# Reading Mutations in a Minibinder for a Mycoplasma DUF386 Protein

The target is a DUF386 family protein from Mycoplasma.

Target sequence: MIYDKIINASNYQFSDDANGQKINRALSLIQLIDINKISAGMTEIMDGIFLVKKDFESNYEEKFGEIHQRTVDIHLYGGDCNEIIYFDNDTKVTKENTLDSFLDKDVAFVKVDEYQNSVILKDGYFALFLPKEFHAPKIADSNLSKINKIIVKIKLD

Starting minibinder, the first reference: GRDDYYDDDDFYFPGKPSFGPEDYANIRSALLDRSEIELRLGDLRAAARYADMARMVLEEYLAQ

Computed backbone of the complex, before any changes:
């Protein structure tokens, strides 16, 4: 995972192969996104790079998150409220911990007993999660029912 | 419930993309503006990268 200021995104360079170049393009793109000029929905804007703008709601009663097998996620501040994103590199998808799995969306929702690590996704920051990395975003203010959320998703070969 | 929490990872709807021509144009314009800045700063490799990304955005729009 990477957590840093958006202005530092160019400090991260992945390999020159097709997958690495997709990630490098996405890191360049997030420096230029104006959240006020993006329509809601999920749209492929470059080959394998999807821009998602949607309503997001948190569940605070259960400890669970998501794992992707071939997708890189870049989580961005949507303009409403900070998020707390729990994460680790130890949680794996198993039959016993899987709540739901959607192969066509490349996501497994998995339960955990405890969260291990967290970052605060706030204005001017990004959080990048590689394939197989557990992440569980939560709205930082539990009094808000939902917030605007922006994600760049990169589908790897 | 968990369904209220789930992040919708649907990569494609059977209809048209949610973006209109204006959304693609805005992103492409931002990339071209950045390419111009990098060119003026003398970073020809960065200028070329942003210009190529702008082309990719247009190609994706036209492929619909």
């Amino acid at each position: 995972m990477i957590y840093d200021k958006i202005i530092n995104a160019s400090n991260y360079q992945f390999s020159d192969d097709a997958n690495g170049q997709k990630i490098n393009r996405a890191l360049s793109l997030i420096q230029l996104i104006d959240i006020n000029k993006i329509s809601a929905g999920m749209t492929e804007i470059m080959d394998g790079i999807f821009l998602v703008k949607k309503d997001f709601e948190s569940n605070y009663e259960e400890k669970f998150g998501e794992i992707h097998q071939r997708t890189v996620d870049i989580h961005l501040y949507g303009g409403d409220c900070n998020e707390i994103i729990y994460f680790d590199n130890d949680t794996k998808v198993t039959k016993e911990n899987t709540l739901d799995s959607f192969l066509d969306k490349d996501v497994a929702f998995v339960k955990v007993d405890e969260y291990q690590n967290s970052v605060i996704l706030k204005d001017g920051y990004f959080a990048l999660f590689l394939p197989k990395e557990f992440h569980a975003p939560k709205i930082a203010d539990s009094n808000l029912s939902k917030i605007n959320k922006i994600i760049v998703k990169i589908k790897l070969d | 419930g968990r369904d209220d929490y789930y992040d919708d990872d649907d990569f494609y709807f059977p209809g048209k993309p949610s973006f209109g021509p204006e959304d693609y144009a805005n992103i492409r314009s931002a990339l071209l503006d950045r390419s111009e800045i990098e060119l003026r700063l003398g970073d020809l490799r960065a200028a070329a990268r942003y210009a190529d990304m702008a082309r990719m955005v247009l190609e994706e729009y036209l492929a619909q």

Every structure and effect below is computed by a structure prediction model, not measured, and real binding may differ.

## Asp9Ala, Asp10Pro and Met53Trp

The Asp9Ala, Asp10Pro and Met53Trp change seems to hurt predicted binding, so the reference stays as it was. In the binder's loop after helix 1, Asp9 forms a salt bridge with target Lys153 and touches Lys105 and Val107; Ala9 keeps only Lys105. Next to it, Asp10 trades its Lys105 contact for Pro10 against target Met42, Phe50 and Val52. In helix 3, Trp53 still meets target Arg25, Ser28 and Met46 but loses Leu29. The missing salt bridge may contribute, since alanine has no charge to offer a lysine, but the three mutations can't be separated.

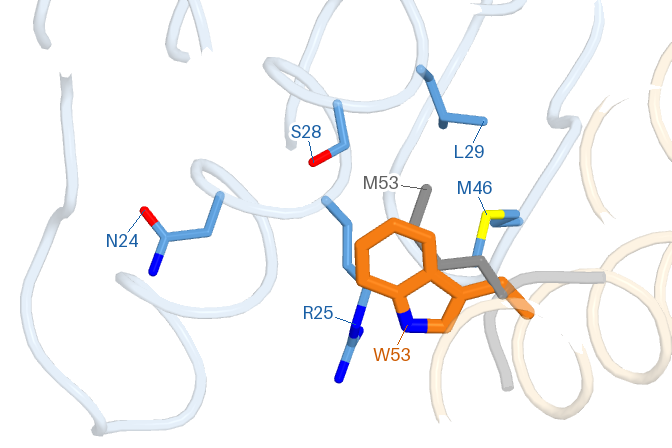
Close-up of Met53Trp, with the old side chain in gray, the new one in orange and target residues Asn24, Arg25, Ser28, Leu29 and Met46 in blue. These views use one predicted model apiece and draw its polar contacts as dashes; the description keeps to bonds found in a majority of the models.

## Phe11Tyr

With the reference as the baseline, Phe11Tyr is predicted to keep affinity for the target where it was, and it isn't carried forward. Phe11, in the same binder loop, lies against target Met42, Phe50, Lys105 and Lys153. Tyr11 keeps only Lys105, and binder Tyr5 loses its contacts with target Pro137 and Lys138. The contacts alone would suggest a cost, so they don't explain this result.

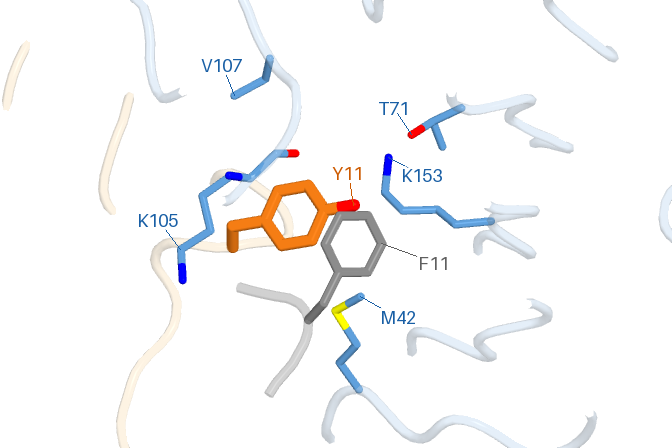
Close-up of Phe11Tyr, the old binder laid onto the new pose, with target residues Met42, Thr71, Lys105, Val107 and Lys153.

## Asp8Tyr

I'd call Asp8Tyr neutral for predicted binding; the reference stands. Asp8 sits at the start of the loop and only grazes target Lys54 and Lys105. Tyr8 instead reaches target Phe56 and Phe109, a natural match of aromatic with aromatic. Elsewhere, binder Arg2 loses its salt bridge with target Glu62, which may offset the gain.

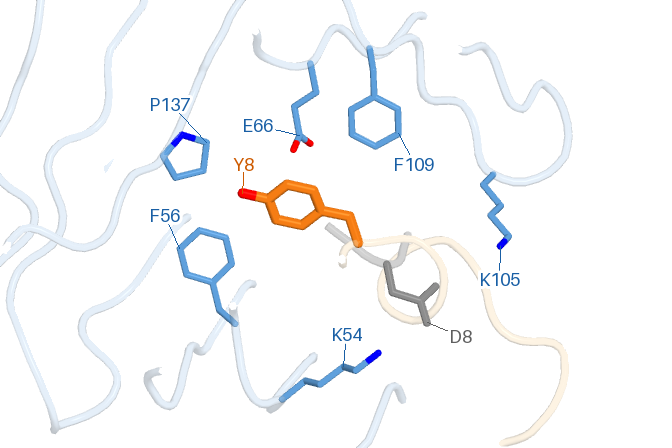
Close-up of Asp8Tyr, with target residues Lys54, Phe56, Glu66, Lys105, Phe109 and Pro137.

## Ser18Tyr

According to the structural model, Ser18Tyr leaves binding to the target unaffected, and the reference is kept. Ser18 is in the loop leading into binder helix 2, where its side chain hydrogen-bonds to the backbone of target Met42 and touches Gly41. Tyr18 keeps the Gly41 contact but not the hydrogen bond. That bond probably carries little weight in the prediction.

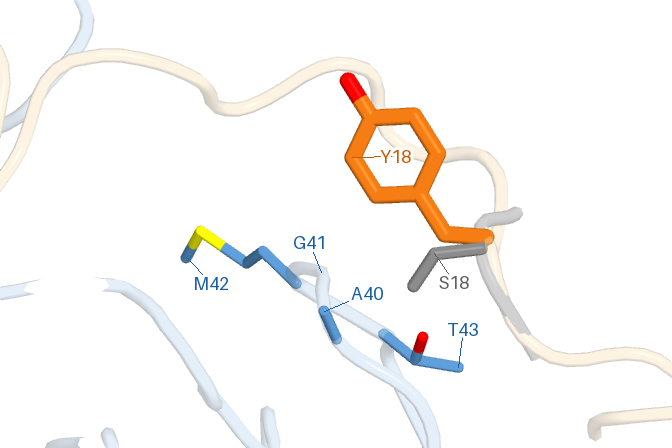
Close-up of Ser18Tyr, with target residues Ala40, Gly41, Met42 and Thr43.

## Tyr24Lys

Per the model, Tyr24Lys probably lowers affinity for the target, so Tyr24 remains in the reference. From helix 2, Tyr24 rests on target Thr43 and its side chain hydrogen-bonds to the backbone of Glu44. Lys24 makes only faint contact with either residue, and no salt bridge with Glu44 appears. The likely reason is the loss of a broad aromatic surface, which a slim, charged side chain doesn't replace.

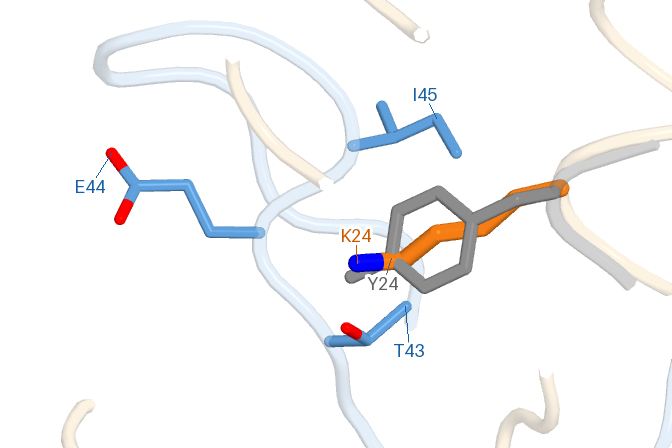
Close-up of Tyr24Lys, with target residues Thr43, Glu44 and Ile45.

## Phe19Ile, Ile27Leu and Glu60Gln

Incorporating Phe19Ile, Ile27Leu and Glu60Gln together is expected not to alter affinity, and none is carried forward. Phe19, in the loop before helix 2, covers target Ile38, Ser39, Thr43, Ile45 and Leu51; Ile19 holds only Thr43 and loses a backbone hydrogen bond to it. In helix 2, Leu27 keeps target Ile45 and adds Leu29. In helix 3, Gln60 keeps the contacts of Glu60 with target Glu44, Ile45 and Met46 while removing the like charge near Glu44. Gains and losses may cancel, but the trio can't show which mutation does what.

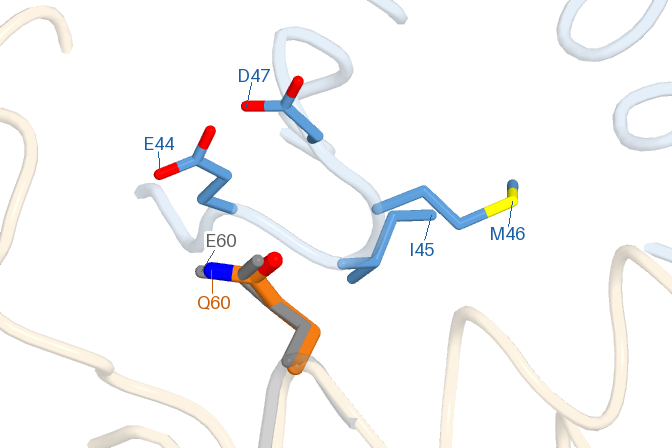
Close-up of Glu60Gln, with target residues Glu44, Ile45, Met46 and Asp47.

## Asp10Tyr, Pro17Leu and Tyr50His

The Asp10Tyr, Pro17Leu and Tyr50His change seems to do nothing to predicted binding; the reference is unchanged. Tyr10 gives up the Asp10 contact with target Lys105 and merely brushes Lys153. Pro17, a loop residue without a steady partner, becomes Leu17 against target Thr43. In helix 3, Tyr50 sits on target Ser28 and Leu32, whereas His50 keeps a hydrogen bond to Ser28. These small exchanges plausibly balance out.

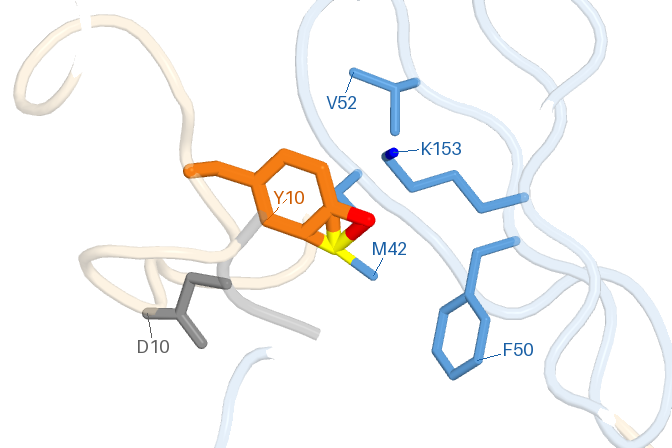
Close-up of Asp10Tyr, the old binder laid onto the new pose, with target residues Met42, Phe50, Val52 and Lys153.

## Ser18Asn

With the reference as the baseline, Ser18Asn is predicted to hold affinity for the target level, and Ser18 stays. Like Tyr18 before it, Asn18 keeps target Gly41 but loses the side-chain hydrogen bond to the backbone of Met42. Binder Phe19 also loses its backbone hydrogen bond to target Thr43. Two quite different side chains give the same outcome here, which suggests a tolerant position.

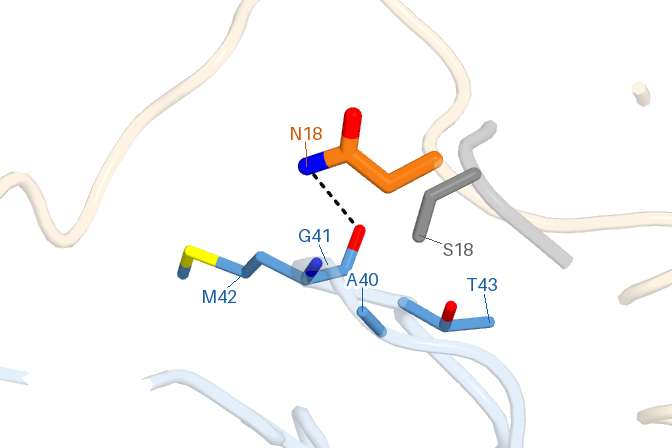
Close-up of Ser18Asn, with target residues Ala40, Gly41, Met42 and Thr43.

## Arg2Lys, Phe11Trp and Tyr50His

I'd call Arg2Lys, Phe11Trp and Tyr50His a loser for predicted binding, and the reference stays put. In helix 1, Arg2 pairs with target Glu62 and touches Leu99; Lys2 has no steady partner. Trp11 swaps target Met42, Phe50 and Lys105 for Lys54, keeping Lys153. His50 again hydrogen-bonds to target Ser28. The whole binder also shifts on the target, so the loss can't be pinned on one residue, though His50 was tolerated in the earlier trio.

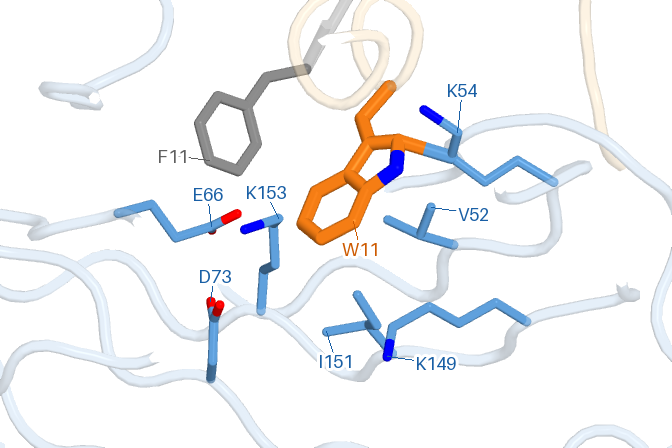
Close-up of Phe11Trp, the old binder laid onto the new pose, with target residues Val52, Lys54, Glu66, Asp73, Lys149, Ile151 and Lys153.

## Arg2Leu

According to the structural model, Arg2Leu leaves binding to the target unaffected, and Arg2 is retained. The salt bridge with target Glu62 disappears, along with the Leu99 contact, while Leu2 settles on Phe64. A greasy contact may make up for the lost charge pair. Binder Tyr5 also gains a hydrogen bond to target Glu66.

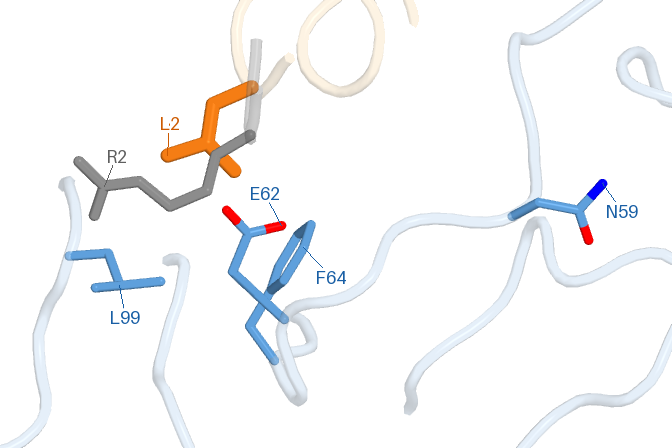
Close-up of Arg2Leu, with target residues Asn59, Glu62, Phe64 and Leu99.

## Tyr24Trp

Per the model, Tyr24Trp probably boosts affinity for the target, and Trp24 is carried into the new reference. It keeps the contact with target Thr43 and adds Ile45, while giving up Tyr24's hydrogen bond to the backbone of Glu44. As the only mutation here, it can take the credit. The likely reason is that tryptophan's larger aromatic surface covers more of this patch, outweighing one hydrogen bond.

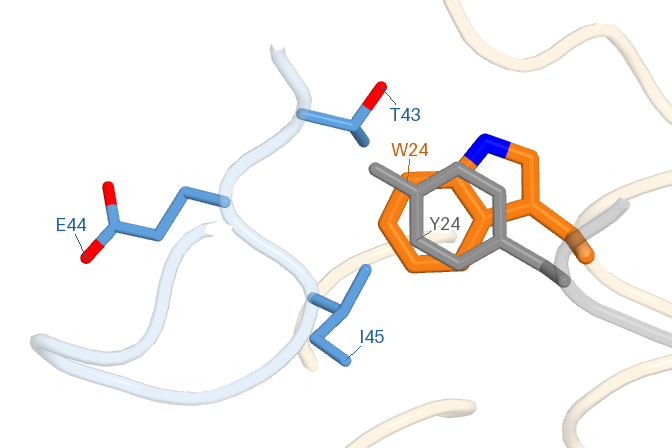
Close-up of Tyr24Trp, with target residues Thr43, Glu44 and Ile45.

## Tyr12Ser

Incorporating Tyr12Ser is expected not to alter affinity; the reference keeps Tyr12. This loop tyrosine lies against target Asp104 and Lys105, and the much smaller Ser12 finds no steady partner. Its contacts therefore seem to add little to the prediction in this reference.

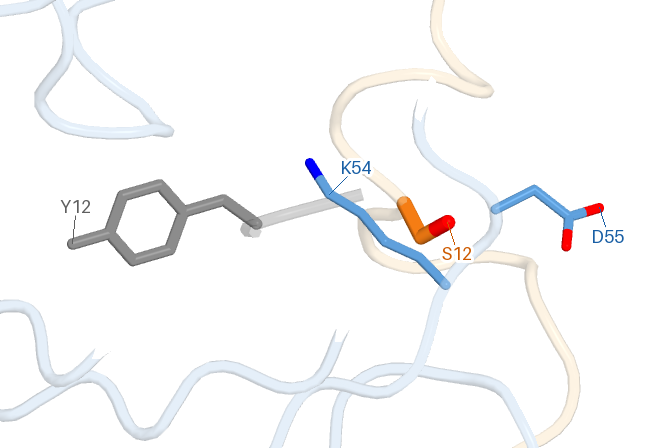
Close-up of Tyr12Ser, the old binder laid onto the new pose, with target residues Lys54 and Asp55.

## Gly1Ser, Phe11Tyr and Glu60Met

The Gly1Ser, Phe11Tyr and Glu60Met change seems to help predicted binding, and all three join Trp24 in the new reference. Ser1, at the binder's start, only grazes target Tyr60, much as Gly1 grazed Asn59. Tyr11 leaves target Met42, Phe50, Lys105 and Lys153 for Phe56, Lys138 and Ile151, while binder Phe13 gains Phe50, Lys153 and Lys155. Met60 keeps target Glu44 and Ile45, adds Met46 and removes a like charge near Glu44. An uncharged, greasy side chain plausibly suits that last spot better, but the gain belongs to the trio: Phe11Tyr alone made no difference in the earlier reference.

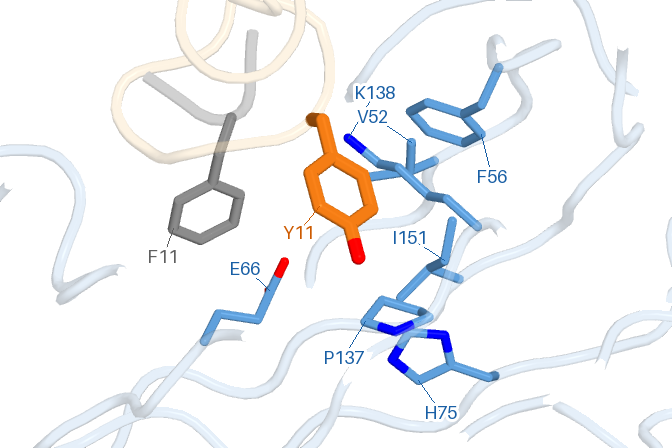
Close-up of Phe11Tyr, with target residues Val52, Phe56, Glu66, His75, Pro137, Lys138 and Ile151.

## Arg2Tyr, Gly15Pro and Phe19Leu

With the new reference as the baseline, Arg2Tyr, Gly15Pro and Phe19Leu are predicted to lower affinity for the target, so none is kept. Tyr2 still meets target Phe64 and Leu99 but loses the salt bridge with Glu62. Pro15 drops a faint touch on target Met42. Leu19 keeps only Thr43 from Phe19's patch of Ile38, Thr43, Ile45 and Leu51. The binder also shifts, and the trio doesn't reveal which change matters most.

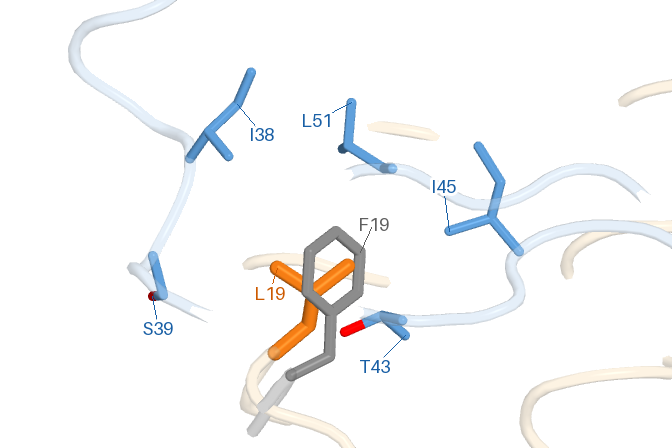
Close-up of Phe19Leu, with target residues Ile38, Ser39, Thr43, Ile45 and Leu51.

## Phe19Leu

I'd call Phe19Leu on its own a loser for predicted binding, and Phe19 stays in the reference. Leu19 keeps its contact with target Thr43 and the backbone hydrogen bond to it, but no longer reaches Ile38, Ile45 or Leu51. Since the hydrogen bond survives, the smaller side chain's lost greasy contact is the likelier cause. Binder Phe13 also lets go of target Phe50, Lys105 and Lys153.

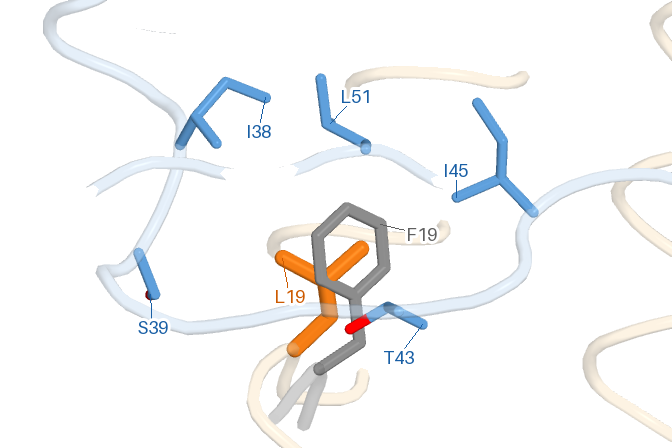
Close-up of Phe19Leu as a single mutation, with target residues Ile38, Ser39, Thr43, Ile45 and Leu51.

## Arg49Thr

According to the structural model, Arg49Thr leaves binding to the target unaffected, and Arg49 is kept. From helix 3, Arg49 hydrogen-bonds to target Ser28; the shorter Thr49 hardly reaches it. This polar contact probably counts for little in the prediction.

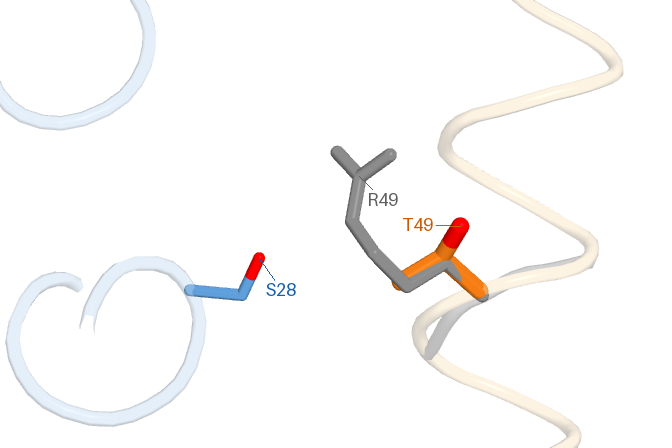
Close-up of Arg49Thr, with target residue Ser28.

## Phe19Leu, Trp24Tyr and Met60Arg

Per the model, Phe19Leu, Trp24Tyr and Met60Arg together probably lower affinity for the target, and the reference is unchanged. Leu19 touches target Ser39 and Thr43 but misses Ile38, Ile45 and Leu51. Tyr24 still contacts Thr43 and Ile45, as Trp24 does. Arg60 loses target Met46 but gains a salt bridge with Asp47, which evidently doesn't rescue the trio. Phe19Leu, harmful alone, probably accounts for part of the loss; the other shares remain unknown.

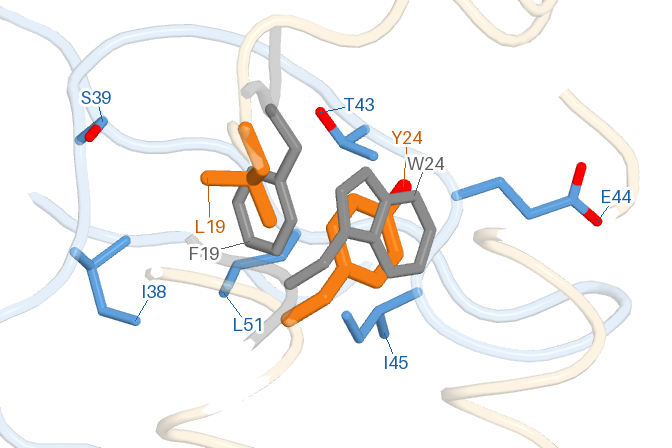
Close-up of Phe19Leu and Trp24Tyr, with target residues Ile38, Ser39, Thr43, Glu44, Ile45 and Leu51.

## Asp9Glu

Incorporating Asp9Glu is expected not to alter affinity, so Asp9 remains. In this reference, Asp9 forms a salt bridge with target Lys105, while Glu9 lies against Lys54 instead. Both acids carry the same negative charge, and each finds a lysine nearby, which may explain the even result.

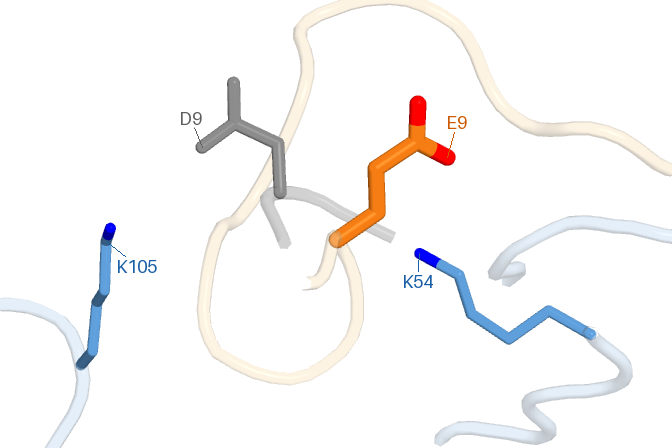
Close-up of Asp9Glu, with target residues Lys54 and Lys105.

## The best design

The best design is the last reference, carrying Gly1Ser, Phe11Tyr, Tyr24Trp and Glu60Met. Its predicted binding is far better than the starting design's.

Best design sequence: SRDDYYDDDDYYFPGKPSFGPEDWANIRSALLDRSEIELRLGDLRAAARYADMARMVLEMYLAQ

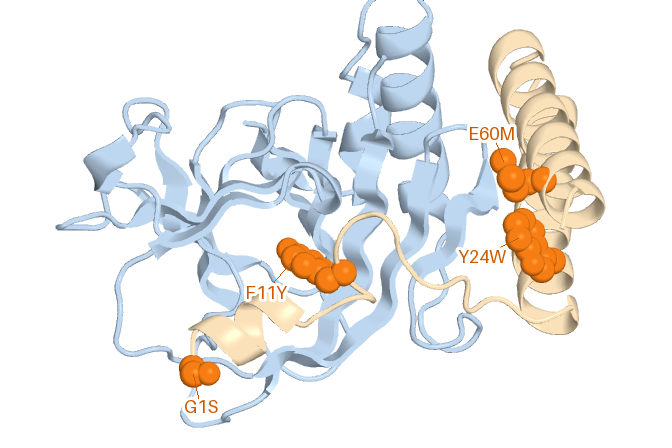
The whole final complex, with the target in pale blue, the binder in pale orange and the side chains that differ from the start as orange spheres.

## What this target wants from a binder

The predictions favor a broad, greasy contact with the target patch around Ile38, Thr43, Ile45 and Leu51. Binder position 19 is central: keep phenylalanine. Leucine loses ground alone and appears in two other losing variants. Isoleucine was tolerated only within a trio, in an earlier reference, so its own effect is unknown.

Position 24 wants a large aromatic side chain. Tryptophan improves on tyrosine, and lysine is worse than tyrosine. Avoid trading that surface for a flexible charge.

At position 60, near target Glu44, Ile45 and Met46, methionine is a reasonable choice, as it belongs to an improving trio. Glutamine sits in a neutral trio and arginine in a losing one, so none of these effects is isolated. Tyrosine at position 11 is similar: neutral alone, then part of the gain.

The acidic loop faces target lysines 54, 105 and 153. At position 9, aspartate and glutamate look interchangeable; alanine appears only in a losing trio, so keeping an acid is the cautious choice. Asp8 accepts tyrosine.

Other positions look forgiving. Ser18 tolerates tyrosine or asparagine, Tyr12 tolerates serine, and Arg49 tolerates threonine, each with fewer contacts. Arg2 accepts leucine, while lysine and tyrosine were seen there only in losing combinations.

Helix 3 also places Met53, Met56 and Val57 against target Met46, with the two methionines touching Arg25 as well. Met56 and Val57 were never varied, and Trp53 was tried only in a losing trio, so keeping these greasy residues is prudent rather than proven. Overall, the predictions reward filling the greasy patch more consistently than saving any single hydrogen bond.